The starting design is a 126-residue nanobody (VHH) against a HAD hydrolase from Meiothermus, and it sits on the enzyme mainly through its long CDR3. Every structure and outcome here is computed, so treat the effects on binding as informed guesses rather than measurements.

Target sequence: MLEFIAFDADDTLWHNETHFCAAQERFKALMQAYLGDTYDGNHLYETEVSNLPHYGYGVKSFALSMVETAIQLTGGRISAQDIHALLELAKEMLGAPVEVLPEVEAVLDELSGDYPLLLITKGDLFDQESKILRSGLAQYFRHIEVVSEKNTHTYGKILRRCGIRPEQFVMVGNSLRSDILPPLELGAQAVHIPSPQLWAYEHVQLENLRPKAYTQLRSIGELPEWLEAQWYRPQAHSERRSA

Starting binder: EVQLVESGGGLVQPGGSLRLSCAASGFTFSSYIMSWVRQAPGKGLEWIGRILNNLPPEYNPSLKSLVTISRDNSKNTLYLQMNSLRAEDTATYYCARSEPGSVASGADDFYPLAYWGQGTTVTVSS

Predicted structure:
């Protein structure tokens, strides 16, 4: 019987990727002022990849990658004023209002009356803690875990520390790699809720990936009904006891 | 103009090997993540894997032991090596260019595959 529900934060409870997309468009416009139509957006992407071992995830890592890319692509001709504008963009991102997704607060309010709720989020510690508080959602969670990685080891440590058996646990999130596959490997349950941004750009069905035994919902609003159905499922073990 | 042209498909016996190529033009190839996707007759699309510049390839776990993705940036060419082919590997194989998302955001499953080649058909039969 499920007794504990954990949630991902970014792009599950509130918008996140759209802020990065918007910043990438502003960066593109700035680079076009120096380079014209020759600007290639993948230079920033590649710089971000190379910088993950140095800076990790988050807006600060993104900002440093923008500055680095701008210096490289302009051959050092980028002005100090424009570098300052990139730093201000990062501050705008860090301080932006947390845009909670539809139905999220109502669902958390309903479920927190029946279940201890956990928040498990990957990212920069300072930024994630600020977003959780500014969202107004922190009050619904018994435990908040900010981690640098979401893998089977990380979930195992959280469950052991909280005294939770995998069969009591469900993870809800938008990322197959971070939120769905690792809990399933531990014998827990997982519910996939794809972000609206992912659906708009996806040309390949992600459900073709393993494992095949995960649940996908269209929105978080379907989660209470799904949980109720799990609670009422017949138990096969009762039949064995009567023999 | 972005163009992706797959080649190297054809008829192969079970247990055989085949190497597919994808010639890319119209963009700075070395700057893009490239993917392989396949579609068996009457089936949906199946992601095979992707290759990041300067990083090891990432694979669909169910296919990892059967395929190897590589790229030659000096030739603007993406490769898919397939070994120990079976009848179920009969499909049209496409290369695709991933549009850049933000890595720093930590969005792991964002694969906007906006540009695709026409595909090359591999038939595995005795």
């Amino acid at each position: 019987m499920l007794e504990f529900i954990a949630f991902d934060a970014d792009d599950t409870l509130w918008h996140n990727e759209t802020h990065f997309c918007a910043a990438q468009e502003r960066f593109k416009a700035l680079m076009q002022a120096y380079l014209g139509d020759t600007y290639d957006g993948n230079h920033l992407y590649e710089t971000e990849v190379s910088n993950l071992p140095h800076y990790g995830y988050g807006v600060k890592s993104f900002a440093l990658s923008m500055v680095e890319t701008a210096i490289q692509l302009t051959g050092g001709r980028i002005s100090a004023q424009d570098i300052h504008a990139l730093l201000e963009l990062a501050k705008e991102m860090l301080g932006a209002p947390v845009e909670v997704l539809p139905e999220v607060e109502a669902v958390l309010d309903e479920l927190s009356g029946d279940y201890p709720l956990l928040l498990i989020t990957k990212g920069d510690l300072f930024d994630q803690e600020s977003k959780i508080l500014r969202s107004g959602l922190a009050q619904y969670f018994r435990h908040i875990e900010v981690v640098s990685e979401k893998n089977t080891h990380t979930y195992g440590k959280i469950l052991r520390r909280c005294g939770i058996r995998p069969e009591q646990f469900v993870m809800v999130g938008n990322s197959l790699r971070s939120d769905i596959l690792p809990p399933l490997e531990l014998g827990a349950q997982a519910v996939h809720i794809p972000s609206p941004q992912l659906w708009a750009y996806e040309h390949v069905q992600l459900e073709n990936l393993r494992p095949k035994a995960y649940t996908q919902l269209r929105s978080i609003g379907e989660l209470p009904e799904w949980l109720e159905a799990q609670w009422y499922r017949p138990q096969a073990h009762s039949e064995r006891r009567s023999a | 103009e972005v163009q992706l042209v797959e080649s190297g498909g054809g008829l192969v016996q079970p247990g055989g090997s085949l190497r597919l190529s994808c010639a890319a033009s119209g963009f700075t190839f070395s700057s893009y993540i490239m993917s392989w996707v396949r579609q068996a007759p009457g089936k949906g699309l199946e992601w095979i894997g992707r290759i990041l510049n300067n990083l090891p390839p990432e694979y669909n776990p169910s296919l990892k032991s059967l395929v190897t993705i590589s790229r030659d940036n000096s030739k603007n060419t993406l490769y898919l090596q397939m070994n120990s082919l079976r009848a179920e590997d009969t499909a049209t194989y496409y290369c695709a260019r991933s549009e850049p998302g933000s890595v720093a955001s930590g969005a792991d499953d964002f694969y906007p595959l906006a540009y695709w080649g026409q595909g090359t058909t591999v038939t595995v039969s005795s």

Numbering is sequential along each chain, with no antibody scheme. In CDR3, binder residues P100 to S105 lie against target F20, Y45, E48 and their neighbours. Binder D108 and D109 reach a polar patch around target S175 to S178, and binder F110 and P112 rest on target Y201. CDR1 and CDR2 add contacts along target D40 to V49.

## Candidate 1: G101→R

Checked in silico, G101→R looks like an upgrade and becomes the running best. The arginine's own contacts don't explain why: like the glycine, it only grazes target E17, Q24 and Y45. Next door in CDR3, however, S102 gains a backbone hydrogen bond to target Q24 and contact with target F62, while binder Y32 leaves target N42. Replacing a flexible glycine may help settle the loop.

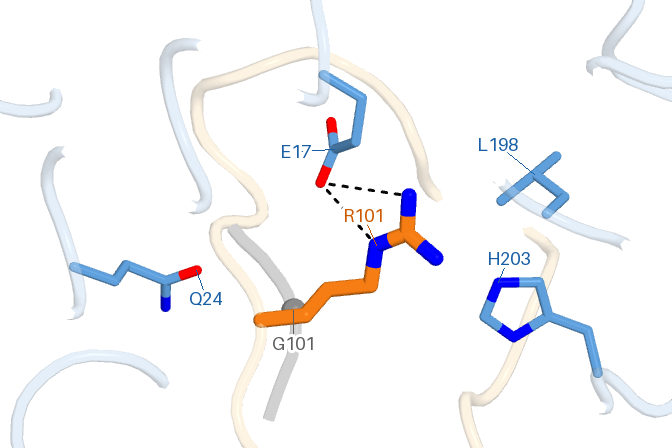
G101→R, with the old residue in gray, the new one in orange and target E17, Q24, L198 and H203 in blue. The close-ups each come from a single predicted structure, whose polar contacts are dashed; the text goes by what most predictions agree on, which may be fewer bonds.

## Candidate 2: S102→M

The modelled interface after S102→M is plausibly less stable, so serine stays. It sits against target F20 and F62, hydrogen-bonds to target E48 and reaches target Q24 through a backbone hydrogen bond. With methionine there is no reliable placement to inspect, but a longer side chain without the hydroxyl probably suits this partly polar spot poorly.

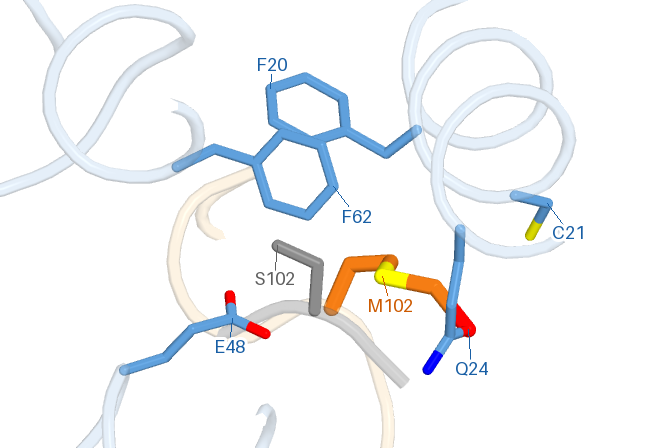
S102→M beside target F20, Q24, E48 and F62.

## Candidate 3: A104→Y

After A104→Y, the binder is predicted to bind more loosely, and the replacement is dropped. This CDR3 alanine nestles against target S61 and F62, with backbone hydrogen bonds to target E48 and G58. The tyrosine version cannot be placed with confidence. My guess is that such a close approach leaves no room for a ring.

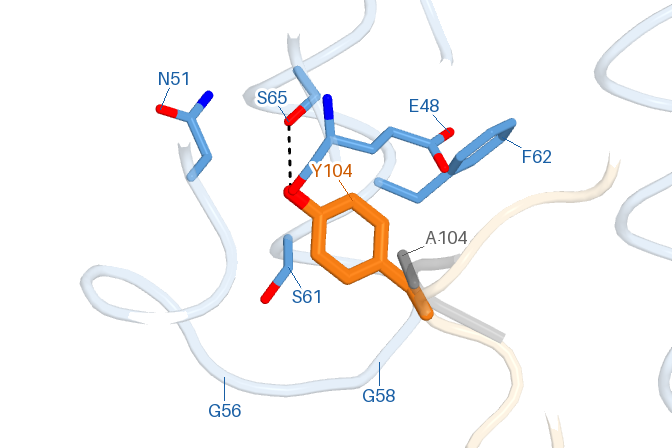
A104→Y among target E48, G58, S61 and F62.

## Candidate 4: Y111→W

In silico, Y111→W looks like a wash, leaving the running best unchanged. The CDR3 tyrosine touches target L206, whereas tryptophan leans on target Y45 and Y201. The larger ring seems to trade one hydrophobic contact for others of similar worth.

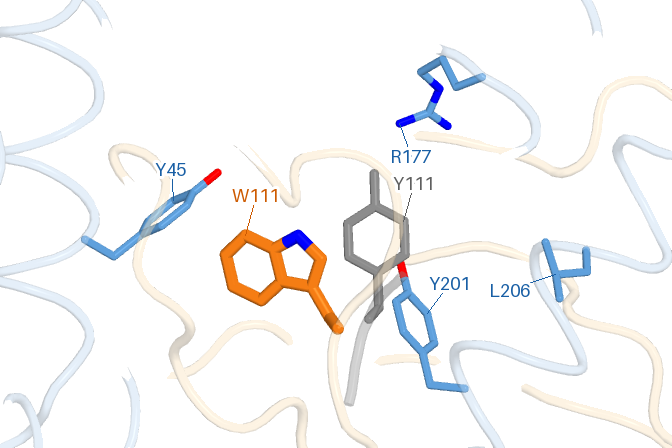
Y111→W with target Y45, R177, Y201 and L206.

## Candidate 5: V103→L

With V103→L, the computed interface is plausibly more stable, and leucine is carried forward alongside R101. Valine at this CDR3 position contacts target Y45, E48 and V49 and has a backbone hydrogen bond to target E48. Leucine keeps all that and also reaches target Y57, so its extra length probably fills this largely hydrophobic patch better. Binder S105 also picks up a backbone hydrogen bond to target N16.

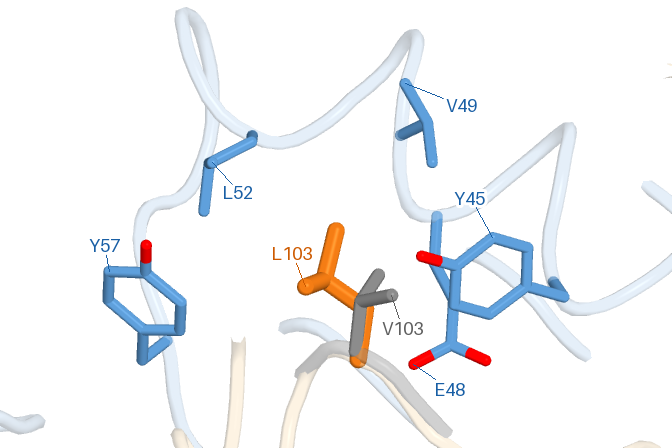
V103→L against target Y45, E48, V49, L52 and Y57.

## Candidate 6: Y111→E

After Y111→E, the binder is expected to bind far more tightly, making this the running best. Going in, the tyrosine only brushes target Y45. Glutamate lies against target L206 and forms a main-chain hydrogen bond with target V204. Binder S31, I33 and E99 gain contacts with target H43, E46 and Y201 respectively, though a salt bridge that binder R101 has by now formed with target E17 is lost.

The new hydrogen bond doesn't use the carboxylate, so charge is not an obvious explanation. Since tryptophan makes little difference here, shedding the bulky ring may be what lets the two backbones pair.

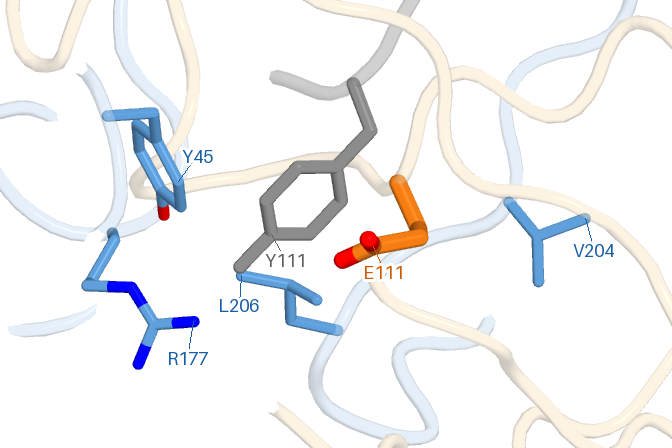
Y111→E near target Y45, R177, V204 and L206.

## Candidate 7: P100→Y

P100→Y comes out of the computation as a downgrade, so proline stays. The CDR3 proline touches just target G41, while tyrosine reaches target Q24, L44 and Y45 and hydrogen-bonds to target E48. CDR2 gains contacts too. But binder S31 in CDR1 loses its main-chain bond with target N42 and its hold on target H43. Accommodating the ring appears to cost more than the new contacts return.

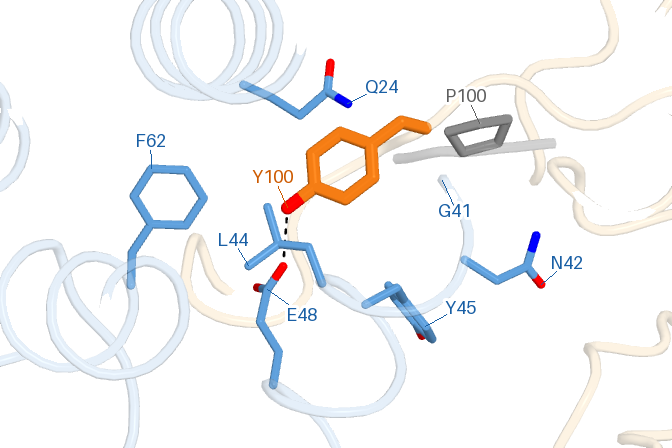
P100→Y with target Q24, G41, L44, Y45 and E48.

## Candidate 8: L103→P

The predicted interface after L103→P is much less stable, and the running best keeps its leucine. Proline still meets target Y45, E48 and V49 but falls short of target L52 and Y57. Despite some new packing elsewhere, binder S31 again lets go of target N42 and H43. Together with the valine result, this suggests that reach matters here, and proline's constrained backbone may also distort the loop.

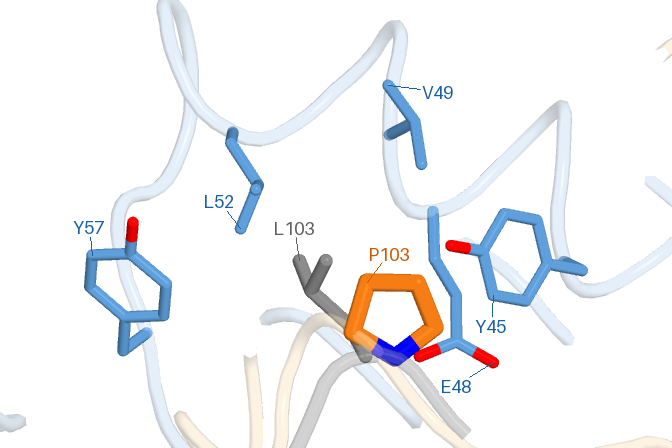
L103→P against target Y45, E48, V49, L52 and Y57.

## Candidate 9: A114→Y

After A114→Y, predicted binding is far looser, so alanine remains. Either residue, near the end of CDR3, rests on target Y201, and the ring finds no new partner. Farther away, binder S31 loses target H43 and binder Y32 loses target G41, while CDR2 gains contacts with target E46. The added bulk may tilt the nanobody at CDR1's expense.

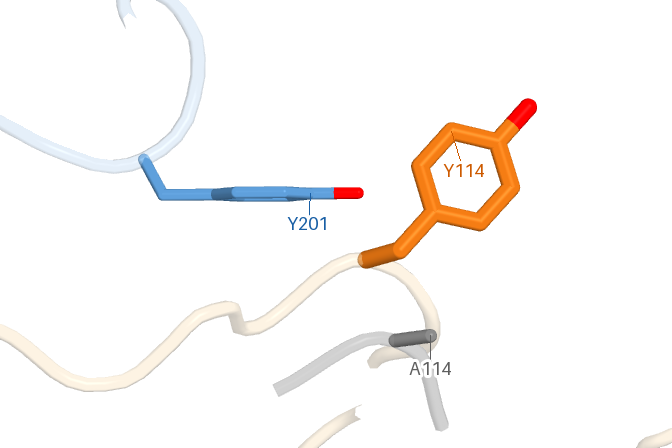
A114→Y next to target Y201.

## Candidate 10: N54→Y

Checked computationally, N54→Y looks like a step down and is not kept. This CDR2 asparagine has a backbone hydrogen bond to target E46. Tyrosine preserves it, adds a hydrogen bond to target D40 and lies across target H43 and E46. Meanwhile binder S31 loses target H43, and its bonding to target N42 changes. The ring may be competing for a surface that CDR1 already uses well.

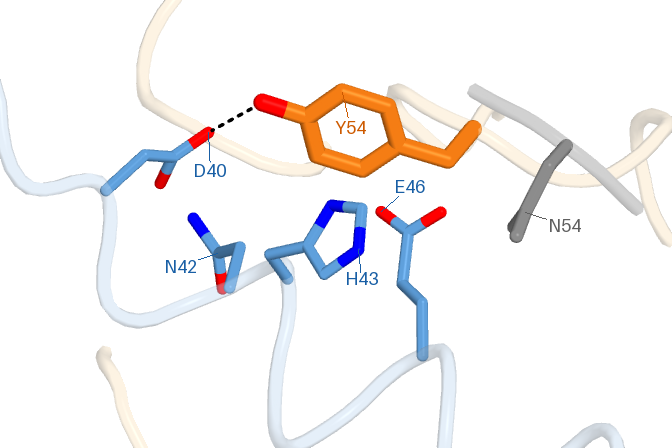
N54→Y beside target D40, N42, H43 and E46.

## Candidate 11: Y32→L

The interface after Y32→L is modelled as far less stable, so tyrosine stays. In CDR1 it covers target D40 and G41 and hydrogen-bonds to that aspartate, whereas leucine only contacts target N42. Binder S31 swaps its hydrogen bonds with target N42 and H43 for one to target D40, and new bonds from binder D108 don't compensate. The ring and its hydroxyl probably help keep CDR1 in register.

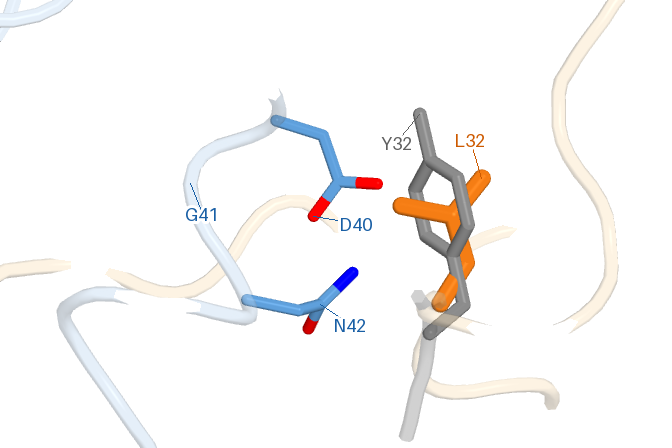
Y32→L with target D40, G41 and N42.

## Candidate 12: L52→K

After L52→K, the binder is expected to hold on far more loosely, and the replacement is discarded. This CDR2 leucine sits against target E46, so a lysine might seem to offer a salt bridge, yet no trustworthy pose emerges. The cause is uncertain, though burying a charge in place of a hydrophobic side chain is often costly.

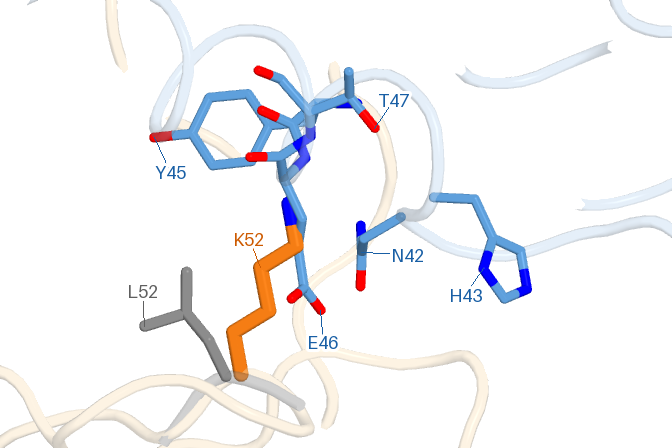
Binder L52→K, with the variant laid onto the earlier design's pose, near target N42, H43, Y45, E46 and T47.

## Candidate 13: A107→I

In silico, A107→I looks about even, so the running best stands. The CDR3 alanine has no consistent target contact. Isoleucine reaches target E17, but binder E99 and A114 both come off target Y201, and the gain and losses plausibly cancel.

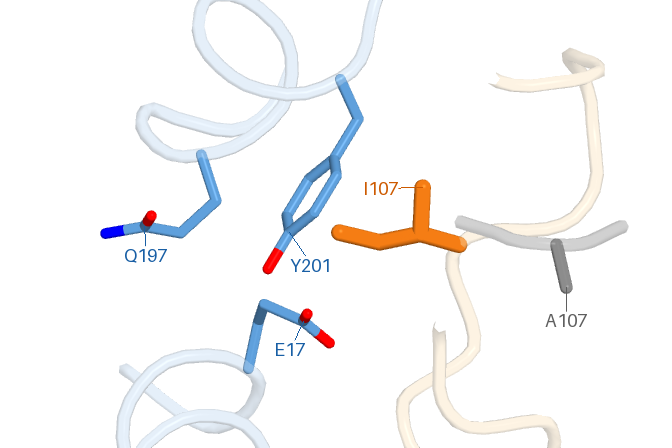
A107→I, with the old binder laid onto the new pose, near target E17, Q197 and Y201.

## Candidate 14: D109→L

With D109→L, the computed interface is much less stable, and aspartate is retained. This CDR3 residue hydrogen-bonds to target S175 and the backbone of target L176 and R177, and pairs its own main chain with target L206. A carboxylate suits the start of a helix like this one, where backbone NH groups are exposed. Leucine's side chain cannot accept those bonds and merely skims target Y45, R177 and Q205. CDR1 also loses hydrogen bonds to target D40 and H43, which suggests that the aspartate steadies the whole pose.

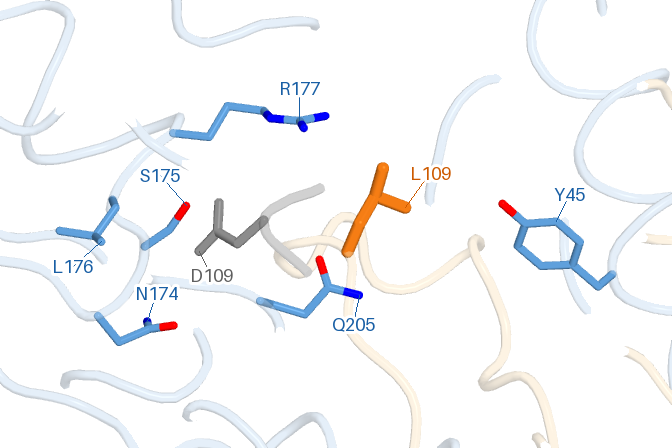
D109→L with target S175, L176, R177 and Q205.

## The final design

The overall best carries G101→R + V103→L + Y111→E. It is predicted to be far better than the start, with moderate confidence in the modelled interface.

Final binder: EVQLVESGGGLVQPGGSLRLSCAASGFTFSSYIMSWVRQAPGKGLEWIGRILNNLPPEYNPSLKSLVTISRDNSKNTLYLQMNSLRAEDTATYYCARSEPRSLASGADDFEPLAYWGQGTTVTVSS

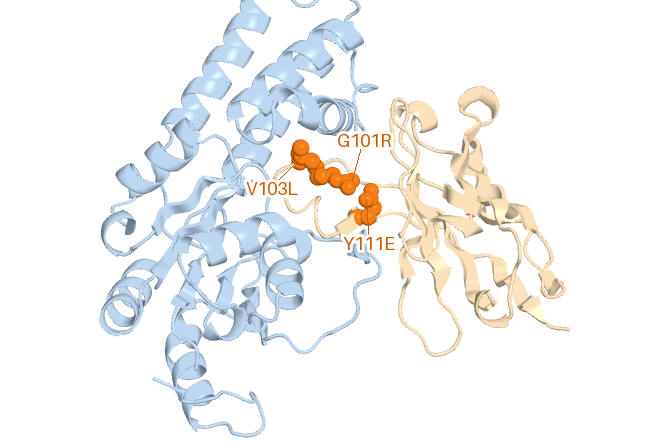
The whole final complex, with the target in pale blue, the binder in pale orange and the side chains that differ from the start as orange spheres.

Against this target, the predictions favor a CDR3 with leucine's hydrophobic reach at 103, spanning target Y45 to Y57, and an aspartate at 109 for target S175 to R177. They prefer glutamate to an aromatic at 111, where binder E111 and L113 pair their backbones with target V204 and E202. They also prefer arginine to glycine at 101, for less clear reasons. In CDR1, they favor a tyrosine at 32 for target D40, with binder S31 seated on target N42 and H43.

The predictions argue against extra bulk at binder 54, 100, 102, 104 and 114, proline at 103 and lysine at 52. Be wary of new contacts that come at CDR1's expense: several poorer candidates gain contacts elsewhere while losing the hydrogen bond between binder S31 and target H43.